Mutating an antibody Fv against the RNA-binding protein Hfq

Target, Hfq from an Alphaproteobacteria bacterium: MKDSFQIHDAFLNACRKEKQQVTVFLVNGVKLQGVVSAFDGFAVLLRRSAQTQLVYKHSIATIVPAGSVDIFGKNTEDSAMSYEGDLQIA

Starting Fv: VH: EVQLVQSGAEVKKPGSSVKVSCKASGGTSGIYVLSWVRQAPGQGLEWMGGYFHLIATANYAQKFQGRVTITADESTSTAYMELSSLRSEDTAVYYCARIEYDFTAGDYGQLIIKSYWGQGTLVTVSS VL: DIQMTQSPSSLSASVGDRVTITCRASQSVNDELNWYQQKPGKAPKLLIYDASNLESGVPSRFSGSGSGTDFTLTISSLQPEDFATYYCQQDGDLPRTFGQGTKLEIK

The predicted pose of the binder on its target:
Amino acid sequence: MKDSFQIHDAFLNACRKEKQQVTVFLVNGVKLQGVVSAFDGFAVLLRRSAQTQLVYKHSIATIVPAGSVDIFGKNTEDSAMSYEGDLQIA
Amino acid sequence: EVQLVQSGAEVKKPGSSVKVSCKASGGTSGIYVLSWVRQAPGQGLEWMGGYFHLIATANYAQKFQGRVTITADESTSTAYMELSSLRSEDTAVYYCARIEYDFTAGDYGQLIIKSYWGQGTLVTVSS
Amino acid sequence: DIQMTQSPSSLSASVGDRVTITCRASQSVNDELNWYQQKPGKAPKLLIYDASNLESGVPSRFSGSGSGTDFTLTISSLQPEDFATYYCQQDGDLPRTFGQGTKLEIK
């Protein structure tokens, strides 16, 4: 898949920019909590207190943020044009 | 509110199998995990395995791998734990426990965990 | 498997005392540490989840603290109904594991 917009990346970036506490459920039912500090095409970096966990995206069943996240934090023009490369900065 | 009602006590011979049921009533369709935990007489708690409802997946402690099977019947809201090749040291009270994750509580969406336990099922393994 | 070690294994205390029970994990479980209370003949009851959050209906004299590998359950003013066995339990990794338990007896 080589699409410019990917909802999962927009969601993760919104969580990262807003420094949202998220709950990540792995496919095995393990619950992880933390703040999304970074991510790429394969993994998410969760920071909790002084600890950091690398979580591979294929192991994730769902991600639940503590608050609302705005994955379209820019006007419609930005949303349409920002499907490529880097997501918008926080 | 969730209530978990387990099947009744059983007396089994070594080498046989036991299947304990755990029926849920009430509750929500949110995210939850169900665990099976046993307690031998005078001993502590031991996690045997669990069931992650969201994707219908069971996982087992390595000690029980190959002897335990956890299943669920969504149409009857009933989970099952089957333990095979029973030995005398499998004599214990077997609990089902449901951990619900509630993200809708309060104005902040803060995670609230609710825990519900069945009454326990005594399984006695003796010759 | 992550080993959970509780201390002490048992203790006696008087009504009104402050009681502290500790739990150590063999590797970090972050905040994924729960405390259960179990009275004779009864199923365990969740007191504290994720190291420090009280379950609904649990009296405020119970509190939890810690992260990583070292955790503490505190009862600030012991009541007669608090005599029980207490278990810590990690759920940061599978298999979920319990400490060996701490039996609290009231003098």
């Amino acid at each position: 898949m080589k699409d410019s917009f990917q909802i999962h990346d927009a969601f993760l970036n919104a969580c990262r920019k807003e420094k949202q506490q998220v709950t990540v459920f792995l496919v095995n039912g393990v619950k992880l909590q933390g703040v999304v500090s970074a991510f790429d095409g394969f993994a998410v970096l969760l920071r909790r207190s002084a600890q950091t966990q690398l979580v591979y995206k294929h192991s994730i069943a769902t991600i639940v943020p503590a608050g609302s996240v705005d994955i379209f934090g820019k006007n419609t023009e930005d949303s349409a044009m920002s499907y490529e490369g880097d997501l918008q900065i926080a | 509110e969730v209530q978990l009602v387990q099947s009744g006590a059983e007396v089994k011979k070594p080498g046989s199998s036991v299947k304990v049921s755990c029926k849920a009533s009430g509750g929500t369709s949110g995210i939850y995990v169900l665990s099976w935990v046993r307690q031998a007489p005078g001993q502590g708690l031991e996690w045997m395995g669990g069931y992650f409802h969201l994707i219908a997946t069971a996982n087992y402690a390595q000690k029980f791998q190959g002897r335990v099977t956890i299943t669920a019947d969504e149409s009857t809201s009933t989970a099952y734990m089957e333990l095979s090749s029973l030995r005398s040291e499998d004599t214990a009270v077997y609990y089902c426990a449901r951990i619900e994750y509630d993200f809708t509580a309060g104005d902040y969406g803060q995670l609230i965990i609710k825990s519900y336990w069945g009454q326990g099922t005594l399984v006695t393994v003796s010759s | 498997d992550i080993q959970m070690t509780q201390s002490p294994s048992s203790l006696s205390a008087s009504v009104g005392d402050r009681v502290t029970i500790t739990c150590r994990a063999s590797q970090s479980v972050n905040d994924e540490l729960n405390w259960y209370q179990q009275k004779p003949g009864k199923a365990p009851k969740l007191l504290i989840y994720d190291a420090s959050n009280l379950e609904s209906g649990v009296p405020s004299r119970f509190s939890g603290s810690g992260s990583g590998t070292d955790f503490t359950l505190t009862i600030s003013s012991l009541q007669p109904e608090d005599f029980a066995t207490y278990y810590c339990q990690q759920d940061g990794d599978l298999p979920r594991t319990f400490g060996q338990g701490t039996k609290l007896e009231i003098k």

The site lies mostly on the target's strands. The heavy chain covers a largely nonpolar patch around target Phe25 and the turn from Val27 to Gly29, while the light chain brings acidic residues up to target Lys31 and Arg48. Numbering is sequential along each chain, not an antibody scheme. All structures and binding outcomes here are computed predictions, not measurements. Each mutant is built on, and compared with, the best design so far, called the parent sequence.

1. Heavy D107E + G109R, in CDR-H3. Heavy Asp107 has no consistent contact, and heavy Gly109 only grazes target Ala66. One would expect this mutant to bind more tightly than the parent sequence. Heavy Arg109 hydrogen-bonds to the backbone of target Pro65 and Gly67, and rests against Ala66 with a main-chain hydrogen bond. Heavy Glu107 merely brushes that loop, while heavy Val33, Tyr108 and Leu111 gain contacts with target Gly29, Ala66 and Gln33, respectively. Anchoring the loop probably helps, though neither mutation is tested alone. Both carry forward.

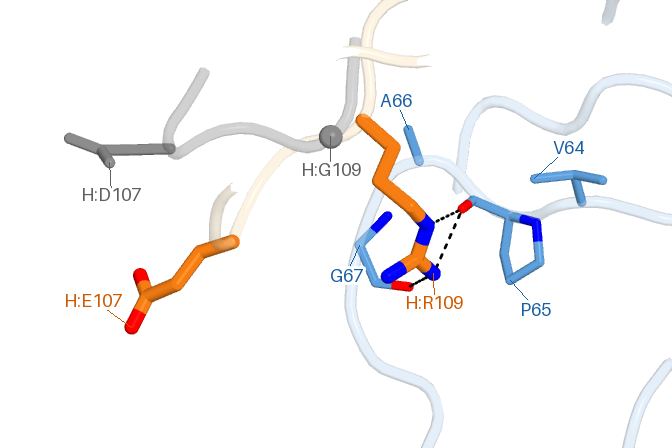
Heavy D107E + G109R by target Val64 to Gly67, with old side chains gray, new ones orange and target residues blue. Each close-up shows one of several predicted models, with close polar atoms joined by dashes; the description keeps to bonds found in a majority of the models.

2. Light E32W + D93Y. Light Glu32 forms a salt bridge with target Lys31, and light Asp93 skims target Val30. The model says this pair greatly weakens the interface, and it cannot place the Fv reliably. Losing a charge partner while adding two bulky rings may be too much for this area.

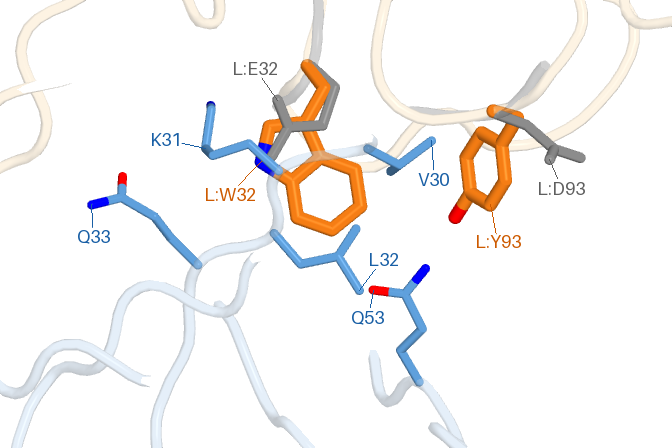
Light E32W + D93Y overlaid on the parent's pose, near target Val30, Lys31 and Gln33.

3. Heavy I31Y + L54V. Heavy Ile31 lies against target Phe25, and heavy Leu54 against target Thr62. For this pair, the prediction is much looser binding. No trustworthy structure emerges, so crowding by the tyrosine and insufficient reach by the valine are only guesses.

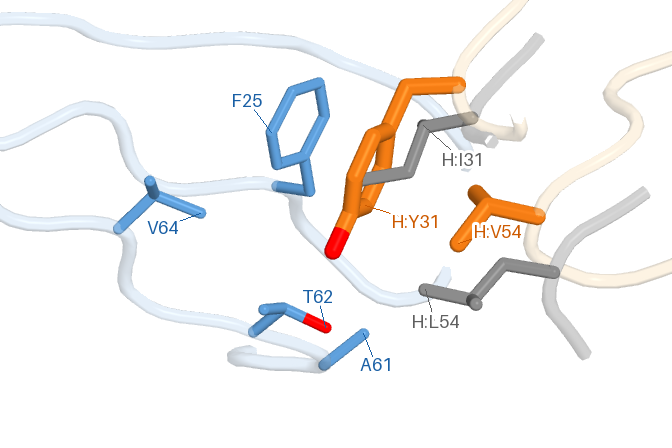
Heavy I31Y + L54V with target Phe25, Ala61, Thr62 and Val64.

4. Heavy Y101H + R109G. Heavy Tyr101 contacts target Phe25 and Lys31, and heavy Arg109 holds target Pro65 to Gly67. One would expect far weaker binding than with the parent sequence. The binding geometry is uncertain, but histidine offers less nonpolar surface and glycine has no side chain to engage the loop, so either could contribute.

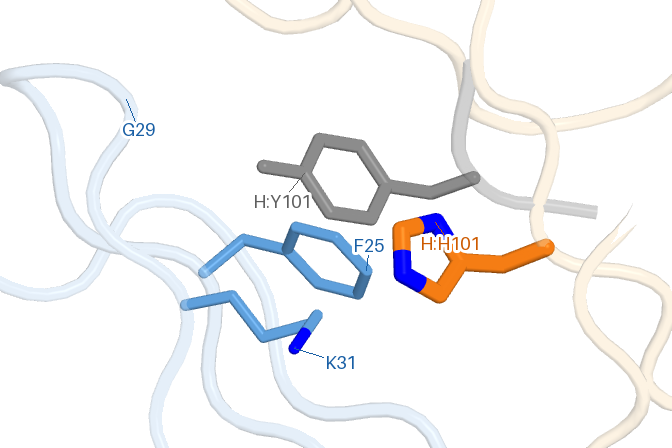
Heavy Y101H beside target Phe25, Gly29 and Lys31.

5. Light E32N. This puts a shorter, neutral amide in place of the glutamate paired with target Lys31. The model says it strengthens the interface. Light Asn32 hydrogen-bonds to both the side chain and backbone of that lysine, although heavy Val33 eases off target Gly29. Light Asp50 already supplies a countercharge, so a second acid may be less useful than an amide, which costs less to take out of water. The mutation joins the parent sequence.

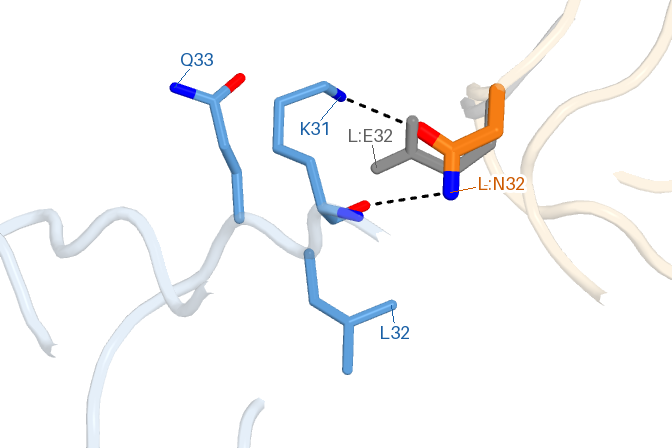
Light E32N with target Lys31, Leu32 and Gln33.

6. Heavy F52W + N59L, in CDR-H2. Heavy Phe52 sits on target Val27 and Gly29, and heavy Asn59 on target Asn28. Here, predicted binding is about the same as for the parent sequence, which is retained. Heavy Trp52 keeps the ring's contacts, reaches target Phe25 and hydrogen-bonds to the backbone of target Leu26. Heavy Leu59 still meets target Asn28, but light Leu94 loses target Val30. A larger ring appears to fit, at least in this pairing, without a net benefit.

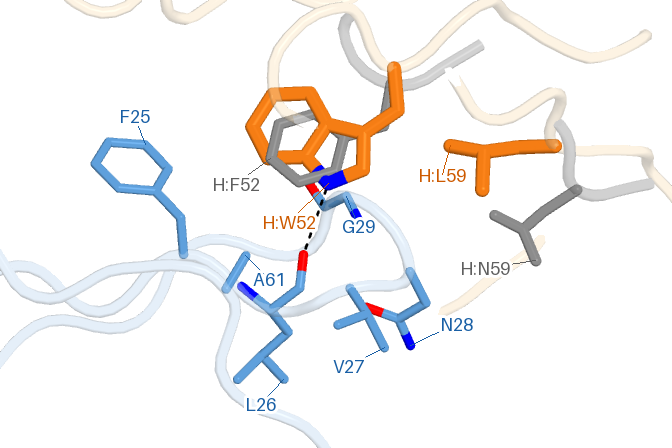
Heavy F52W + N59L along target Phe25 to Gly29.

7. Heavy L54S + F103T. Heavy Leu54 touches target Thr62, while heavy Phe103 spans target Thr23, Phe25 and Val64. One would expect this mutant to bind much more weakly. There is no dependable model of the complex. Both mutations trade hydrophobic bulk for a small polar group, which likely leaves the strand surface poorly covered.

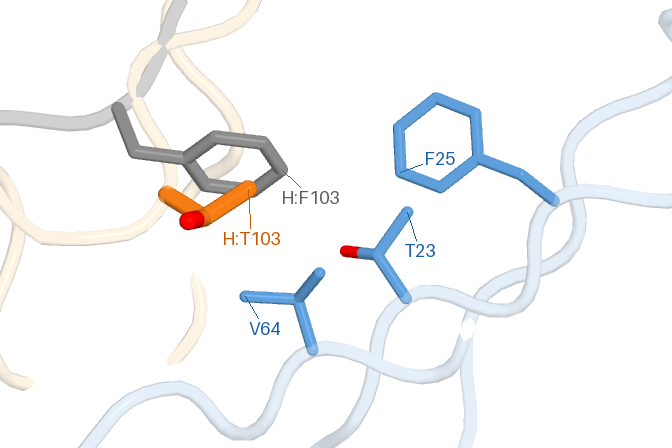
Heavy F103T facing target Thr23, Phe25 and Val64.

8. Heavy F52S. The ring over target Val27 and Gly29 is the only thing changed. The model says the interface becomes far weaker. Heavy Ser52 hardly reaches target Gly29, and heavy Asn59 loses target Asn28, though heavy Leu54 picks up target Ala61. Glycine leaves its backbone exposed for a flat ring to lie on, and serine is probably too small to take advantage.

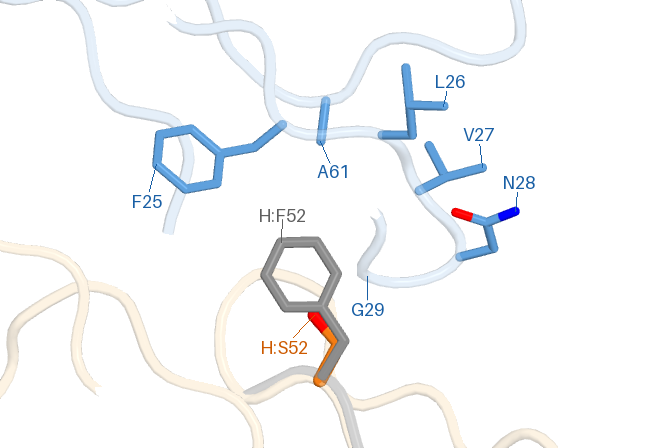
Heavy F52S by target Phe25 to Gly29 and Ala61.

9. Heavy Y101R. The tyrosine rests against target Phe25 and Lys31. With arginine here, the prediction is much looser binding, with no settled placement of the Fv. This single mutation shows that the position matters in its own right. Plausibly the aromatic packing is missed, and a positive charge is unwelcome next to the lysine.

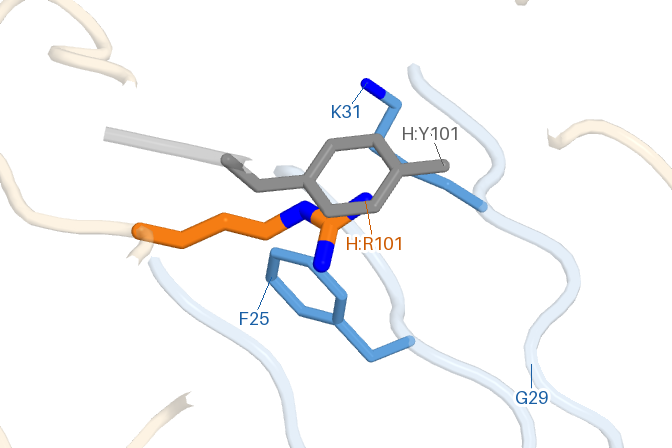
Heavy Y101R beside target Phe25, Gly29 and Lys31.

10. Heavy V33S + L111D. Heavy Val33 has only a glancing contact with target Gly29, and heavy Leu111 lies against target Lys31. One would expect far weaker binding than with the parent sequence, and the model offers no reliable geometry. An acid near lysine sounds attractive, but lysine also has a hydrocarbon stem that leucine may cover better. The serine's share of the loss is unknown.

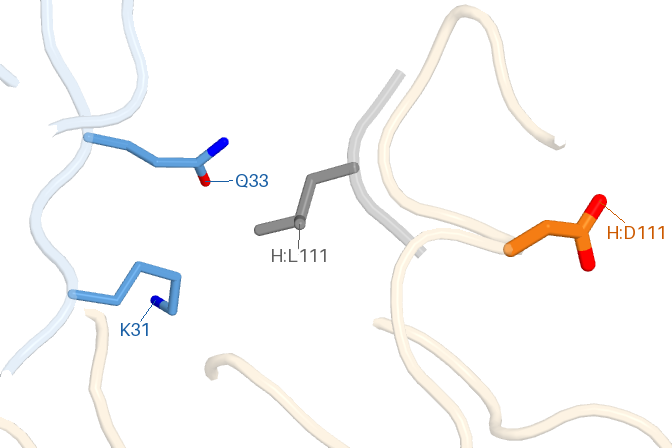
Heavy L111D overlaid on the parent's pose, with target Lys31 and Gln33.

11. Heavy I55A + light N30I. Heavy Ile55 contacts target Val27, and light Asn30 hydrogen-bonds to target Gln53. The model says the pair strengthens the interface. Light Ile30 nestles against target Arg48, Gln51 and Gln53, long polar side chains whose carbon stems can accommodate a hydrophobic partner. Heavy Ala55 still touches target Val27, and heavy Thr57 now hydrogen-bonds to that valine's backbone. Heavy Val33 and Phe52 gain target Gly29 and Asn28, respectively, while light Asn32 loses its backbone bond to target Lys31. The smaller alanine may let CDR-H2 settle closer, but the credit cannot be divided. Both mutations carry forward.

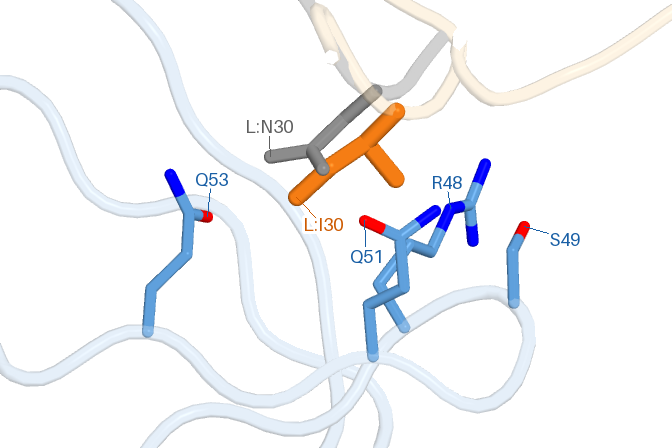
Light N30I among target Arg48, Ser49, Gln51 and Gln53.

12. Heavy F52L. In the current parent sequence, heavy Phe52 touches target Phe25, Val27, Asn28 and Gly29. For leucine, predicted binding is much looser. It keeps target Val27 and Gly29 but misses Phe25 and Asn28, and a new contact between heavy Leu54 and target Ala61 does not compensate. Hydrophobicity alone seems insufficient without the ring's broad face.

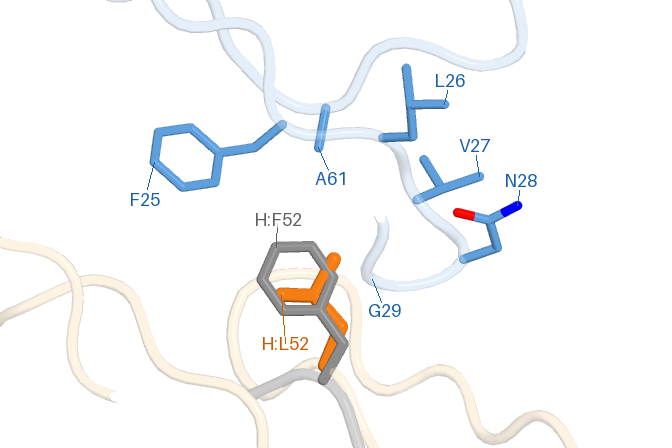
Heavy F52L by target Phe25 to Gly29 and Ala61.

13. Heavy R109K. The arginine bonds to the backbone of target Pro65, Ala66 and Gly67. One would expect this mutant to bind about as tightly as the parent sequence. Heavy Lys109 preserves the packing and main-chain bond at target Ala66 but drops the flanking hydrogen bonds. Those look dispensable, at least when the side chain remains long and positive. Arginine stays.

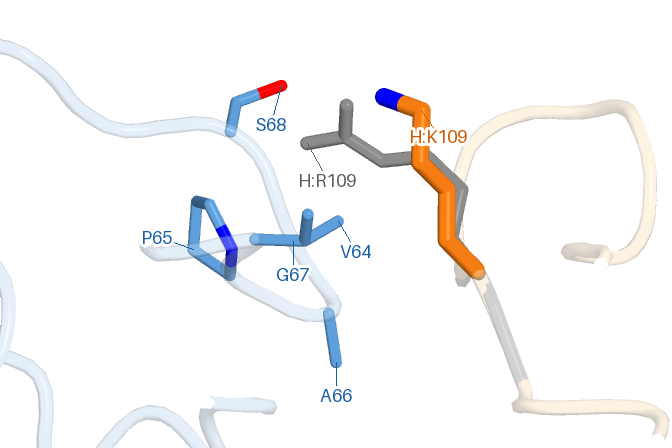
Heavy R109K alongside target Val64 to Ser68.

14. Heavy F52Y + R109L. Heavy Phe52 covers target Phe25 and the adjoining turn, and heavy Arg109 engages target Pro65 to Gly67. The model says this pair weakens the interface substantially. Heavy Tyr52 keeps the turn but loses target Phe25, heavy Leu109 holds only target Ala66, and heavy Leu54 leaves target Thr62. Lysine sheds the same loop bonds without penalty, so their loss is an unlikely explanation by itself. The added hydroxyl, the missing charge or both could be responsible.

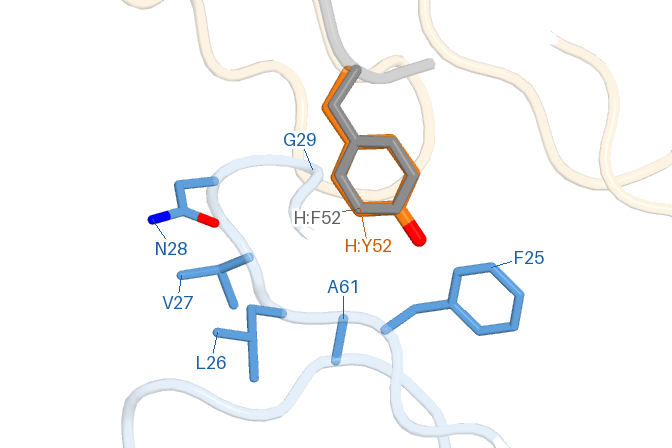
Heavy F52Y by target Phe25 to Gly29 and Ala61.

15. Heavy Y101Q + R109I. The tyrosine contacts target Phe25 and Lys31, and the arginine the loop around target Ala66. For this pair, the prediction is far looser binding, with no credible structure to inspect. Losing the tyrosine ring fits the other results at heavy 101, though a branched isoleucine might also disturb the loop contact.

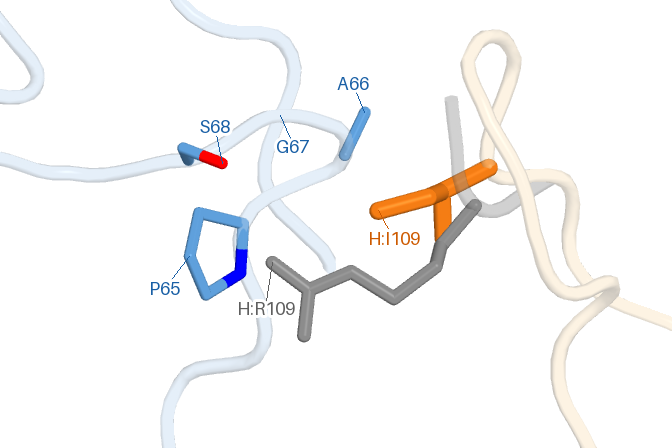
Heavy R109I overlaid on the parent's pose, beside target Pro65 to Ser68.

The best design overall is mutant 11, which carries heavy I55A + D107E + G109R and light N30I + E32N. It is predicted to bind far better than the starting Fv, with a confidently modelled interface.

Final Fv: VH: EVQLVQSGAEVKKPGSSVKVSCKASGGTSGIYVLSWVRQAPGQGLEWMGGYFHLAATANYAQKFQGRVTITADESTSTAYMELSSLRSEDTAVYYCARIEYDFTAGEYRQLIIKSYWGQGTLVTVSS VL: DIQMTQSPSSLSASVGDRVTITCRASQSVIDNLNWYQQKPGKAPKLLIYDASNLESGVPSRFSGSGSGTDFTLTISSLQPEDFATYYCQQDGDLPRTFGQGTKLEIK

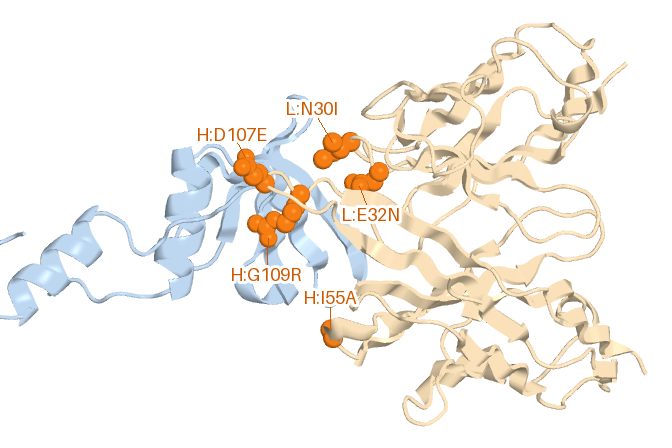
The whole final complex, with the target pale blue, the binder pale orange and side chains that differ from the start as orange spheres.

So what does Hfq want from a binder? The predictions favor an aromatic core around target Phe25 and the neighboring turn, built from heavy Phe52, Tyr101 and probably Phe103. Single mutations support the first two, whereas heavy Phe103 is changed only in a pair. Tryptophan also appears acceptable at heavy 52. Aliphatic residues at heavy 31 and 54 border this core, and alanine suffices at heavy 55.

At target Lys31, the favored arrangement combines an acid at light 50, a neutral amide at light 32 and nonpolar cover from heavy Tyr101 and Leu111. Toward the edges, the predictions favor arginine or lysine at heavy 109, bonded through its main chain to target Ala66, and isoleucine at light 30 against target Arg48, Gln51 and Gln53. Both of these features arrive alongside another mutation, so their individual value is less certain.

The clearest things to avoid are serine or leucine at heavy 52 and arginine at heavy 101. The paired mutants also argue, less directly, against small polar residues at heavy 54, 103 and 111, and against bulky rings at heavy 31 and light 32 and 93.